# Nanobody mutations at the surface of an HPt domain

The target is an HPt domain-containing protein from Flavobacteriaceae: MKMINIFNFSSVKKDERLKKADISKLKEDCLADKEYMNEIVALLNENIEEFYETTAISIKAKERFSISRAAHKVRNGLEMVKANSLLDYLDMIQKECQHLNTYDNISNLISGFKNEYIAVLNEIRKQINELDA

The starting binder is a nanobody: QGQLVESGGGLVQPGGSLRLSCADAGSLFSLSLLAWYRQAPGKERELVARINTAVVTYYADFVKGRFTISRDNAKSTLYLQMNSLKPEDTAMYYCARAVIISPLVKAYWGQGTRVTVSA

This is the structural model for those sequences.
């Protein structure tokens, strides 16, 4: 009887980051109040818009420390909603600031962050909308 | 100290009543979202009732009609009037308040007061 050599390329189920955000901590801290949660999300969005503005100015001025600081400042809000993909982008931006080759890499990372943020924000709003009254 | 201290728990017969109180020594009580939660042994903590700064209330489905949440901002005290108590209401009852620390929110919890409803 001939033994079969097999290579099992079956992928393991995708990890726990299948959702782009998780509002469970936000819900607990807001005492399950949807209007309160939406207020916090609006404040988070204002901070993300400030991050975009600060990094654009800092890239033009070639101020890498200001970029790294701006990335650090928005981290806690993104951790609150477990936005791991965005946190990964912040890690890459801050690492790029440490051993900077060109500001083009930072600009590309920020563009990727912007596109991902749209999807993350939609997921947060979807999860809040799905909560009871 | 800004700590939440619950009181008013105890042992009561089915059909009885209790009034829970939660005193807040903090200065932000009147600006805070407030709630009562409960946790029975071996179960997850669950929302009982919530009251916002405009005195708009929300009640979990299991307690509608039996419990009344209220707040007294002058005394920095949150209340839960619990009537027609059932054995399944047996739990630790926790007071909570939420305060915005822009762009974050922080919930503060009391130590709890025990309610036992037993024949």
């Amino acid at each position: 009887m001939k033994m079969i050599n097999i290579f099992n390329f079956s992928s393991v189920k995708k990890d726990e980051r299948l959702k782009k955000a998780d509002i469970s901590k936000l819900k607990e801290d807001c005492l399950a109040d949807k209007e309160y949660m939406n207020e916090i999300v609006a404040l988070l969005n204002e901070n993300i818009e400030e991050f975009y503005e600060t990094t654009a100015i800092s890239i033009k001025a070639k101020e890498r420390f200001s970029i790294s600081r701006a990335a650090h400042k928005v981290r806690n809000g993104l951790e609150m909603v477990k936005a791991n993909s965005l946190l990964d982008y912040l890690d890459m931006i801050q690492k790029e600031c440490q051993h900077l080759n060109t500001y083009d890499n930072i600009s590309n990372l920020i563009s990727g962050f912007k596109n991902e943020y749209i999807a993350v924000l939609n997921e947060i709003r979807k999860q809040i909308n799905e909560l009871d009254a | 100290q800004g700590q939440l201290v619950e009181s008013g728990g105890g042992l009561v017969q089915p059909g009885g009543s209790l009034r829970l109180s939660c005193a807040d020594a903090g200065s932000l009580f009147s600006l805070s979202l407030l709630a009562w939660y409960r946790q029975a042994p071996g179960k997850e903590r669950e929302l009982v009732a919530r009251i916002n700064t405009a005195v708009v209330t929300y009640y979990a489905d299991f307690v509608k009609g039996r419990f009344t949440i209220s707040r007294d901002n002058a005394k920095s005290t949150l209340y839960l009037q619990m009537n027609s108590l059932k054995p399944e209401d047996t739990a630790m009852y926790y007071c909570a308040r939420a305060v915005i620390i822009s762009p974050l929110v922080k919930a503060y919890w009391g130590q709890g007061t025990r309610v036992t409803v037993s024949a």

The site comprises a target loop, Leu31 to Asp33, and neighbouring helices bearing Asp29, Tyr36, Ile40, Leu43 and Met80. Numbering is sequential along each chain, without an antibody scheme. All structures and binding outcomes here are computed, and none has been measured. Each trial mutates the parent, meaning the best binder so far.

## CDR3 and the target helices

The first trial is A96V/S102D/L104N. In the binder's CDR3, Ala96 rests on target Leu31, Ser102 grazes Leu43, and Leu104 meets Asn76 and Met80. Is the variant predicted to bind more tightly than the parent?

No, predicted binding is weaker, and no reliable pose emerges. Losing leucine's nonpolar contact may contribute, but the three effects cannot be separated.

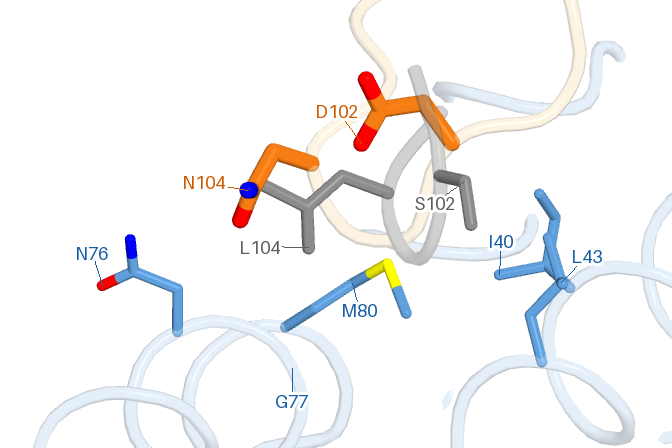
L104N and S102D near target Leu43, Asn76 and Met80, with old side chains gray, new ones orange and target residues blue. Here and below, any dashes link polar atoms that lie close in one sampled model; the text counts only contacts that most of the models share.

L34F/S102F/L104F changes Ser102 and Leu104 again, along with binder Leu34, which grazes target Leu31. Is it correct to expect this variant to outperform the parent?

No, it underperforms in the prediction and cannot be placed with confidence. Three aromatic rings may add more bulk than these positions accommodate.

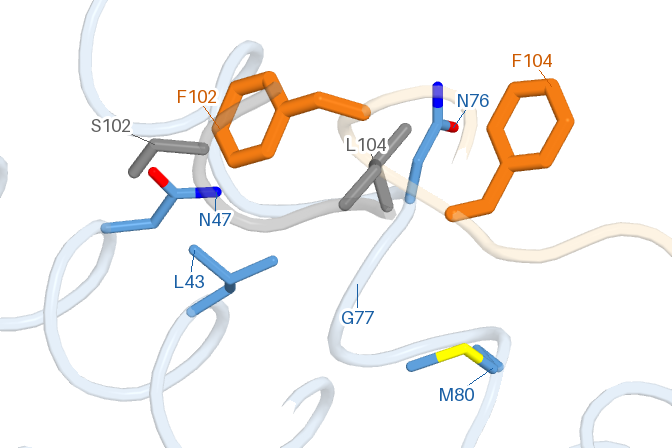
L104F and S102F near target Leu43, Asn47, Asn76 and Met80.

In A98S/I100V/P103N, the original Ala98 contacts target Leu31, Ile100 lies against Tyr36, Glu39, Ile40 and Leu43, and Pro103 meets Leu43 and Asn47. Does the combination improve predicted binding, or is it a liability?

It improves predicted binding and becomes the parent. Ser98 keeps the Leu31 contact and hydrogen-bonds to the backbone of target Asp29, while binder Ala107 gains a backbone hydrogen bond to Asp29. Val100 and Asn103 only brush the target, binder Tyr37 leaves Leu31, and binder Leu104 leaves Met80. The new hydrogen bonds plausibly outweigh the lost packing.

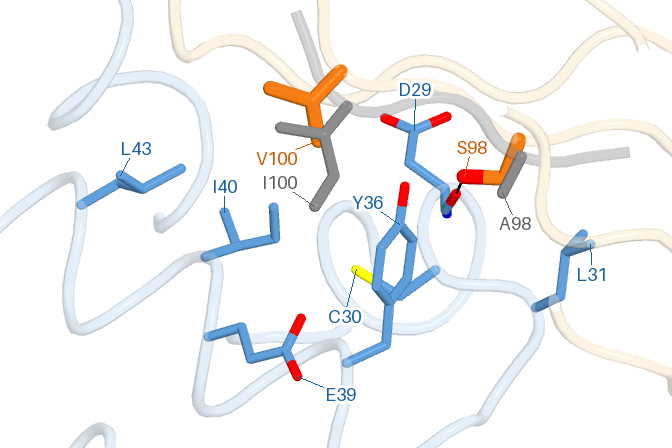
I100V and A98S near target Asp29, Leu31, Tyr36 and Ile40.

## Around the target's Leu31 loop

S98A removes the hydroxyl from Ser98, which contacts target Leu31 and bonds to the Asp29 backbone. Is this variant expected to bind more tightly than the parent?

No, predicted binding is far weaker, with no dependable pose. This single reversal suggests that the serine's hydrogen bond is important, at least alongside Val100 and Asn103.

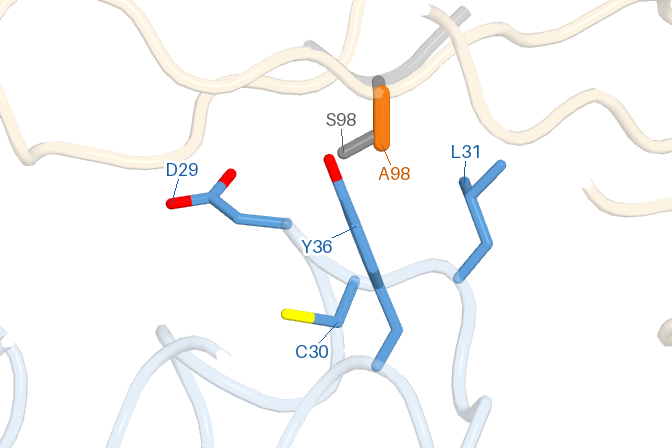
S98A beside target Asp29, Cys30, Leu31 and Tyr36.

S98A/V99L/K106S combines that reversal with changes to binder Val99, which skims target Tyr36, and Lys106, which sits near the similarly charged target Lys25. Does it outperform the parent in the prediction?

No, it falls far short, and its placement is uncertain. Any relief of charge repulsion apparently fails to compensate for losing the serine.

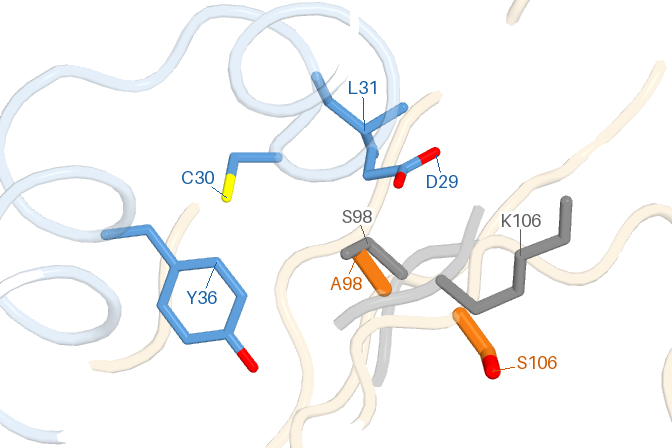
S98A and K106S, with target Asp29, Cys30, Leu31 and Tyr36.

R50Y replaces a CDR2 arginine that lies against target Leu31 and Asp33, hydrogen-bonding to the former's backbone and forming a salt bridge with the latter. Is it a predicted improvement or a liability?

It is a large predicted liability, leaving no trustworthy pose. Tyrosine has no positive charge to pair with Asp33, which probably explains much of the loss.

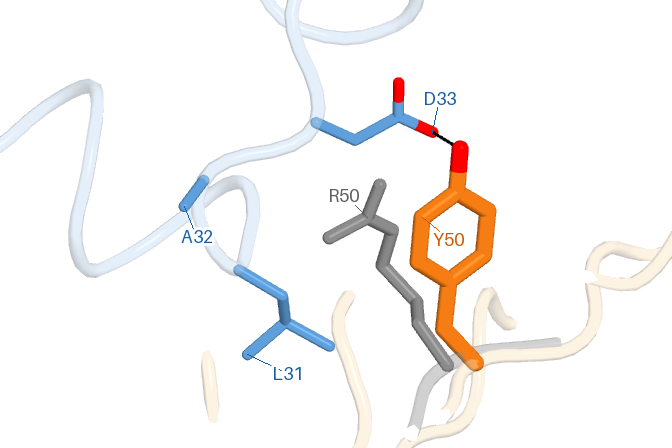
R50Y beside target Leu31, Ala32 and Asp33.

A107V alters binder Ala107, which sits against target Asp29 and makes a backbone hydrogen bond to it. Is modelled binding tighter than the parent's?

No, it is much weaker, and the new contacts are uncertain. Valine retains the backbone groups needed for bonding, so its branched side chain may instead obstruct the close approach.

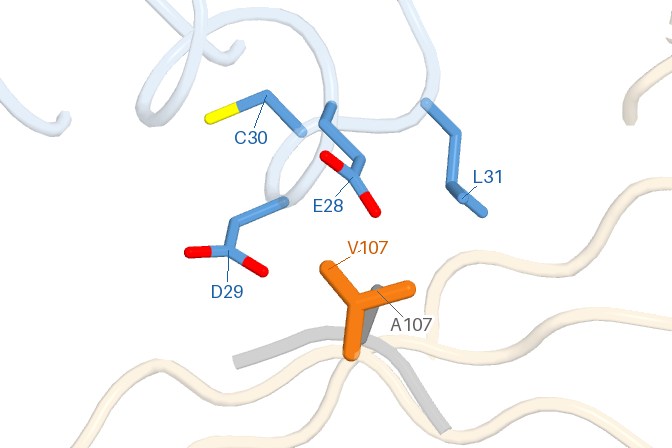
A107V laid onto the parent's pose, near target Glu28 to Leu31.

L33F/S98D/A107L changes both of the binder's hydrogen-bond partners for target Asp29, plus CDR1 Leu33, which contacts target Leu31, Asp33 and Tyr36. Is it correct to expect better binding?

No, the variant is predicted to underperform by a wide margin, without a settled pose. Asp98 could repel target Asp29, and the larger residues could crowd the loop, though neither effect is isolated.

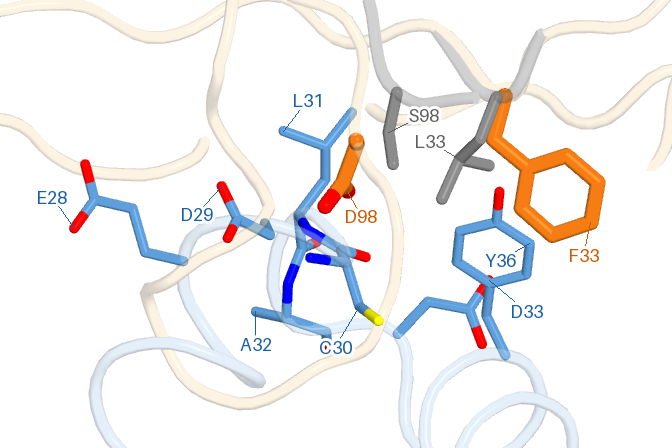
L33F and S98D laid onto the parent's pose, near target Asp29, Leu31, Asp33 and Tyr36.

L33F/R50H/V99I alters binder Leu33 and Arg50, both against the target loop, and Val99, at the edge of target Tyr36. Does it help or hurt predicted binding?

It hurts greatly, and no convincing pose results. Histidine is shorter than arginine and mostly uncharged, so a lost salt bridge is one likely contributor.

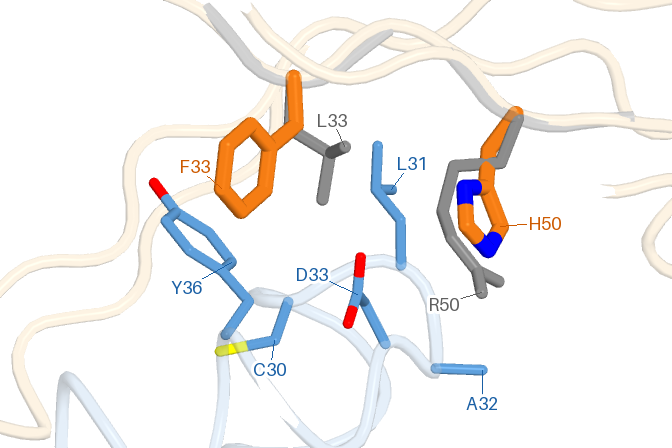
L33F and R50H laid onto the parent's pose, near target Leu31, Asp33 and Tyr36.

A107N puts a polar amide where the binder's alanine meets target Asp29. Is this variant predicted to bind more tightly?

No, computed binding is far weaker, with no reliable placement. Since polar asparagine and nonpolar valine both fare poorly, size seems to be the limitation here.

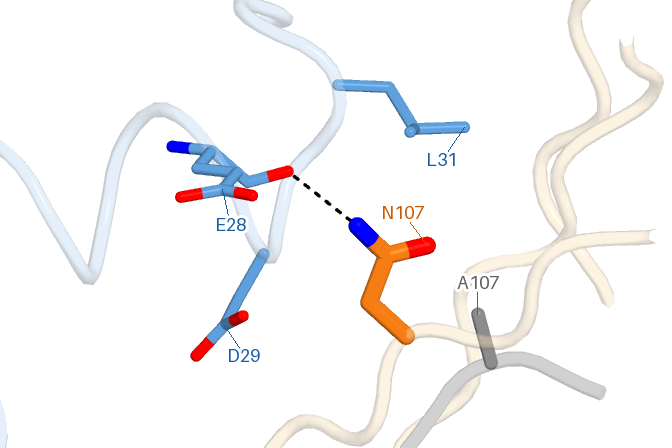
A107N near target Glu28, Asp29 and Leu31.

## The helical face and the loop's edge

V100M lengthens a binder side chain that only brushes target Tyr36, Ile40 and Leu43. Is it expected to outperform the parent?

No, predicted performance is on par, and the parent keeps valine. Met100 settles against Tyr36 and Ile40 and makes a backbone hydrogen bond to Tyr36, while binder Tyr58 reaches target Ala133. The cost of ordering a flexible methionine may offset these gains.

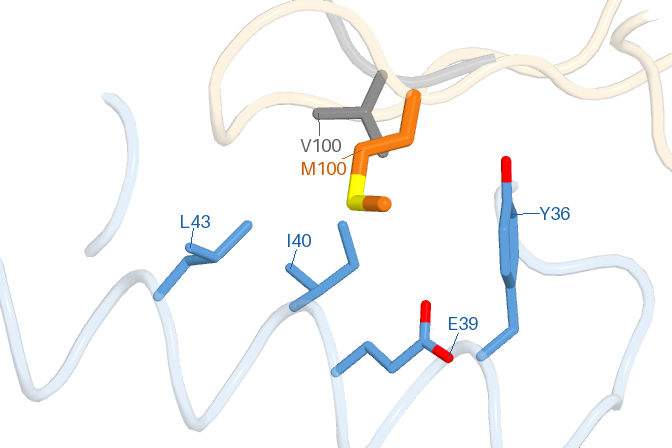
V100M beside target Tyr36, Glu39, Ile40 and Leu43.

L33N/A96L/V105N changes binder Leu33 and Ala96, both touching target Leu31, and Val105, which contacts target Asp29, Cys30, Tyr36 and Ile40. Is this an improvement or a liability?

It is a severe liability in the prediction, with the pose unresolved. The asparagines may suit these largely nonpolar surroundings poorly, and Leu96 may crowd Leu31.

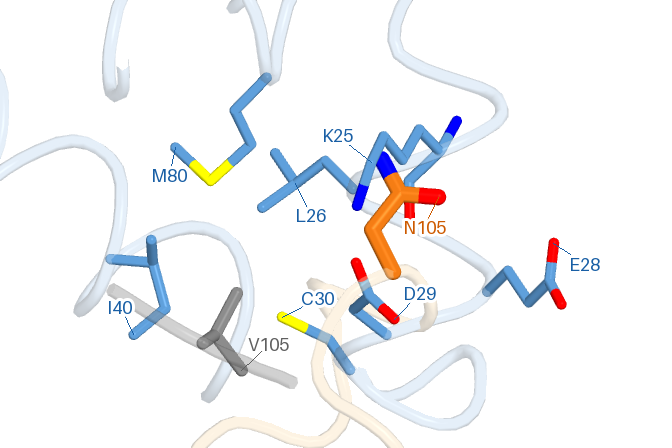
V105N laid onto the parent's pose, near target Asp29, Cys30, Ile40 and Met80.

L34W/R50Y/K106H replaces binder Leu34, marginally touching target Leu31, Arg50, paired with target Asp33, and Lys106, near target Lys25. Does modelled binding tighten?

No, it weakens sharply, and the binder has no clear placement. R50Y causes a large drop alone, so this says little about the other two mutations.

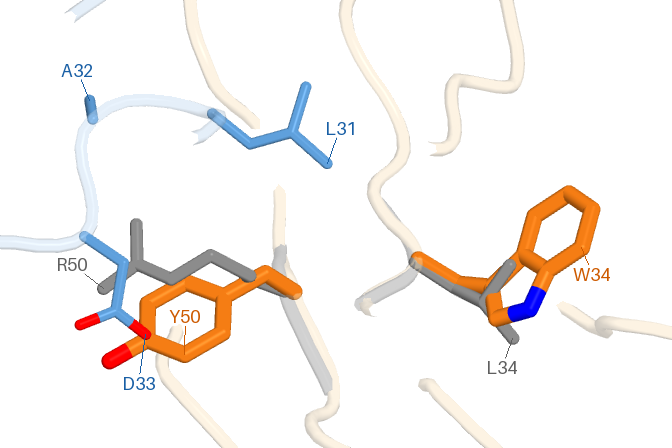
R50Y and L34W laid onto the parent's pose, near target Leu31, Ala32 and Asp33.

V105P puts proline where the binder's valine meets target Asp29, Cys30, Tyr36 and Ile40. Is it correct to expect this variant to outperform the parent?

Yes, it does better in the prediction and becomes the parent. Pro105 keeps the other contacts but trades Tyr36 for target Met80. Binder Leu104 also regains Met80, while Ala107 loses its hydrogen bond. Proline's constrained ring may hold CDR3 in a shape that fits this nonpolar patch.

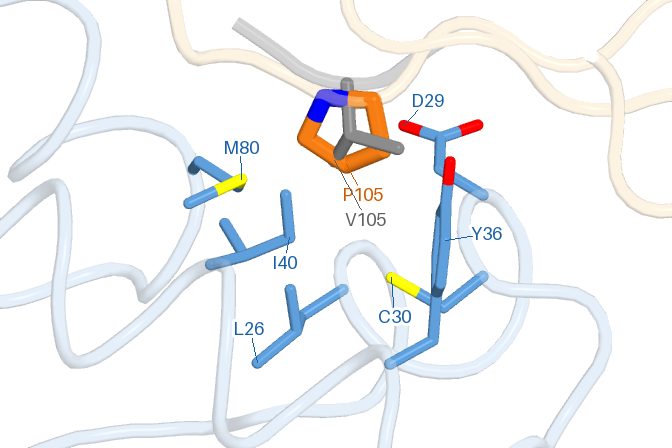
V105P among target Asp29, Cys30, Tyr36, Ile40 and Met80.

L34Q makes a CDR1 residue polar where it has only glancing contact with target Leu31. Does it improve predicted binding, or is it a liability?

It is a predicted liability. Gln34 touches Leu31 just as lightly, so the contacts do not explain the loss. Leucine may instead support the nanobody's own fold.

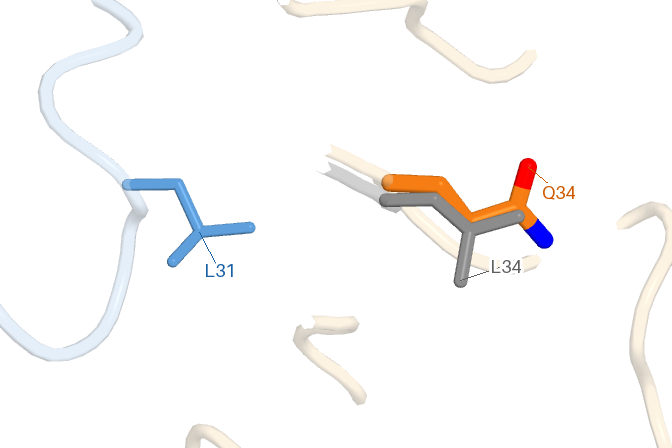
L34Q near target Leu31.

P105F puts an aromatic side chain where the binder's proline rests on target Asp29, Cys30, Ile40 and Met80. Is the variant expected to bind more tightly?

No, predicted binding is far weaker, without a credible pose. Both valine and proline fit here, which suggests that phenylalanine is too large.

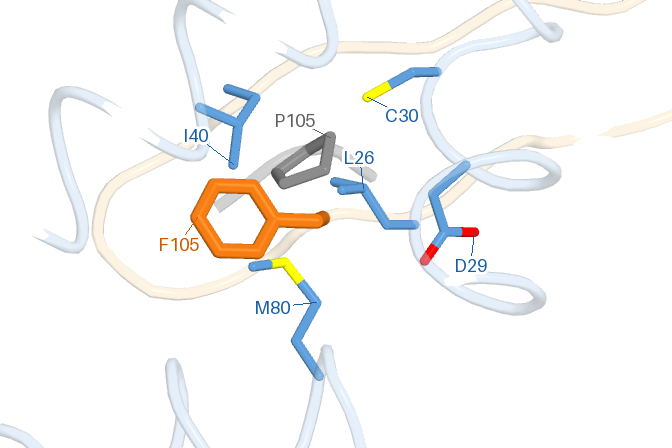
P105F near target Leu26, Asp29, Cys30, Ile40 and Met80.

## The whole interface

The best design carries A98S/I100V/P103N/V105P. It is predicted to bind far better than the starting nanobody, with moderate confidence in its modelled interface.

Its sequence is: QGQLVESGGGLVQPGGSLRLSCADAGSLFSLSLLAWYRQAPGKERELVARINTAVVTYYADFVKGRFTISRDNAKSTLYLQMNSLKPEDTAMYYCARSVVISNLPKAYWGQGTRVTVSA

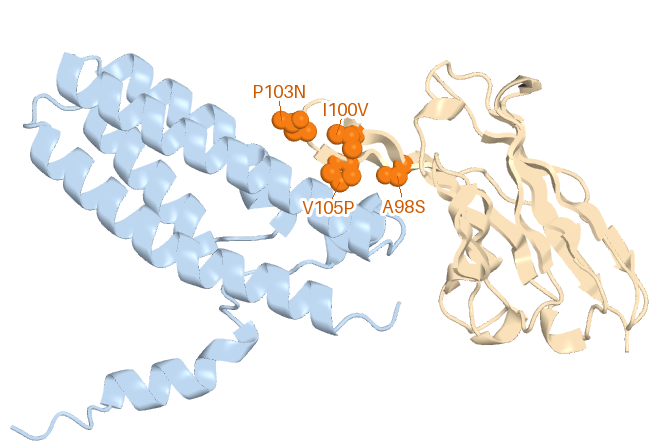
The final complex, with the target pale blue, the binder pale orange and side chains that differ from the start as orange spheres.

The predictions favor a binder that surrounds target Leu31 with nonpolar side chains, here Leu33, Ala35, Ala96 and Trp109, although none is tested alone. They also favor two polar anchors: a positively charged Arg50 for target Asp33 and the Leu31 backbone, and a small hydroxyl-bearing Ser98 for the Asp29 backbone.

Elsewhere on the binder, they favor compact proline at 105, facing target Ile40 and Met80, along with alanine at 107 and leucine at 34. Position 100 accepts valine or methionine about equally. The changes to avoid are removing either polar anchor, adding bulk at 105 or 107, and putting polar glutamine at 34.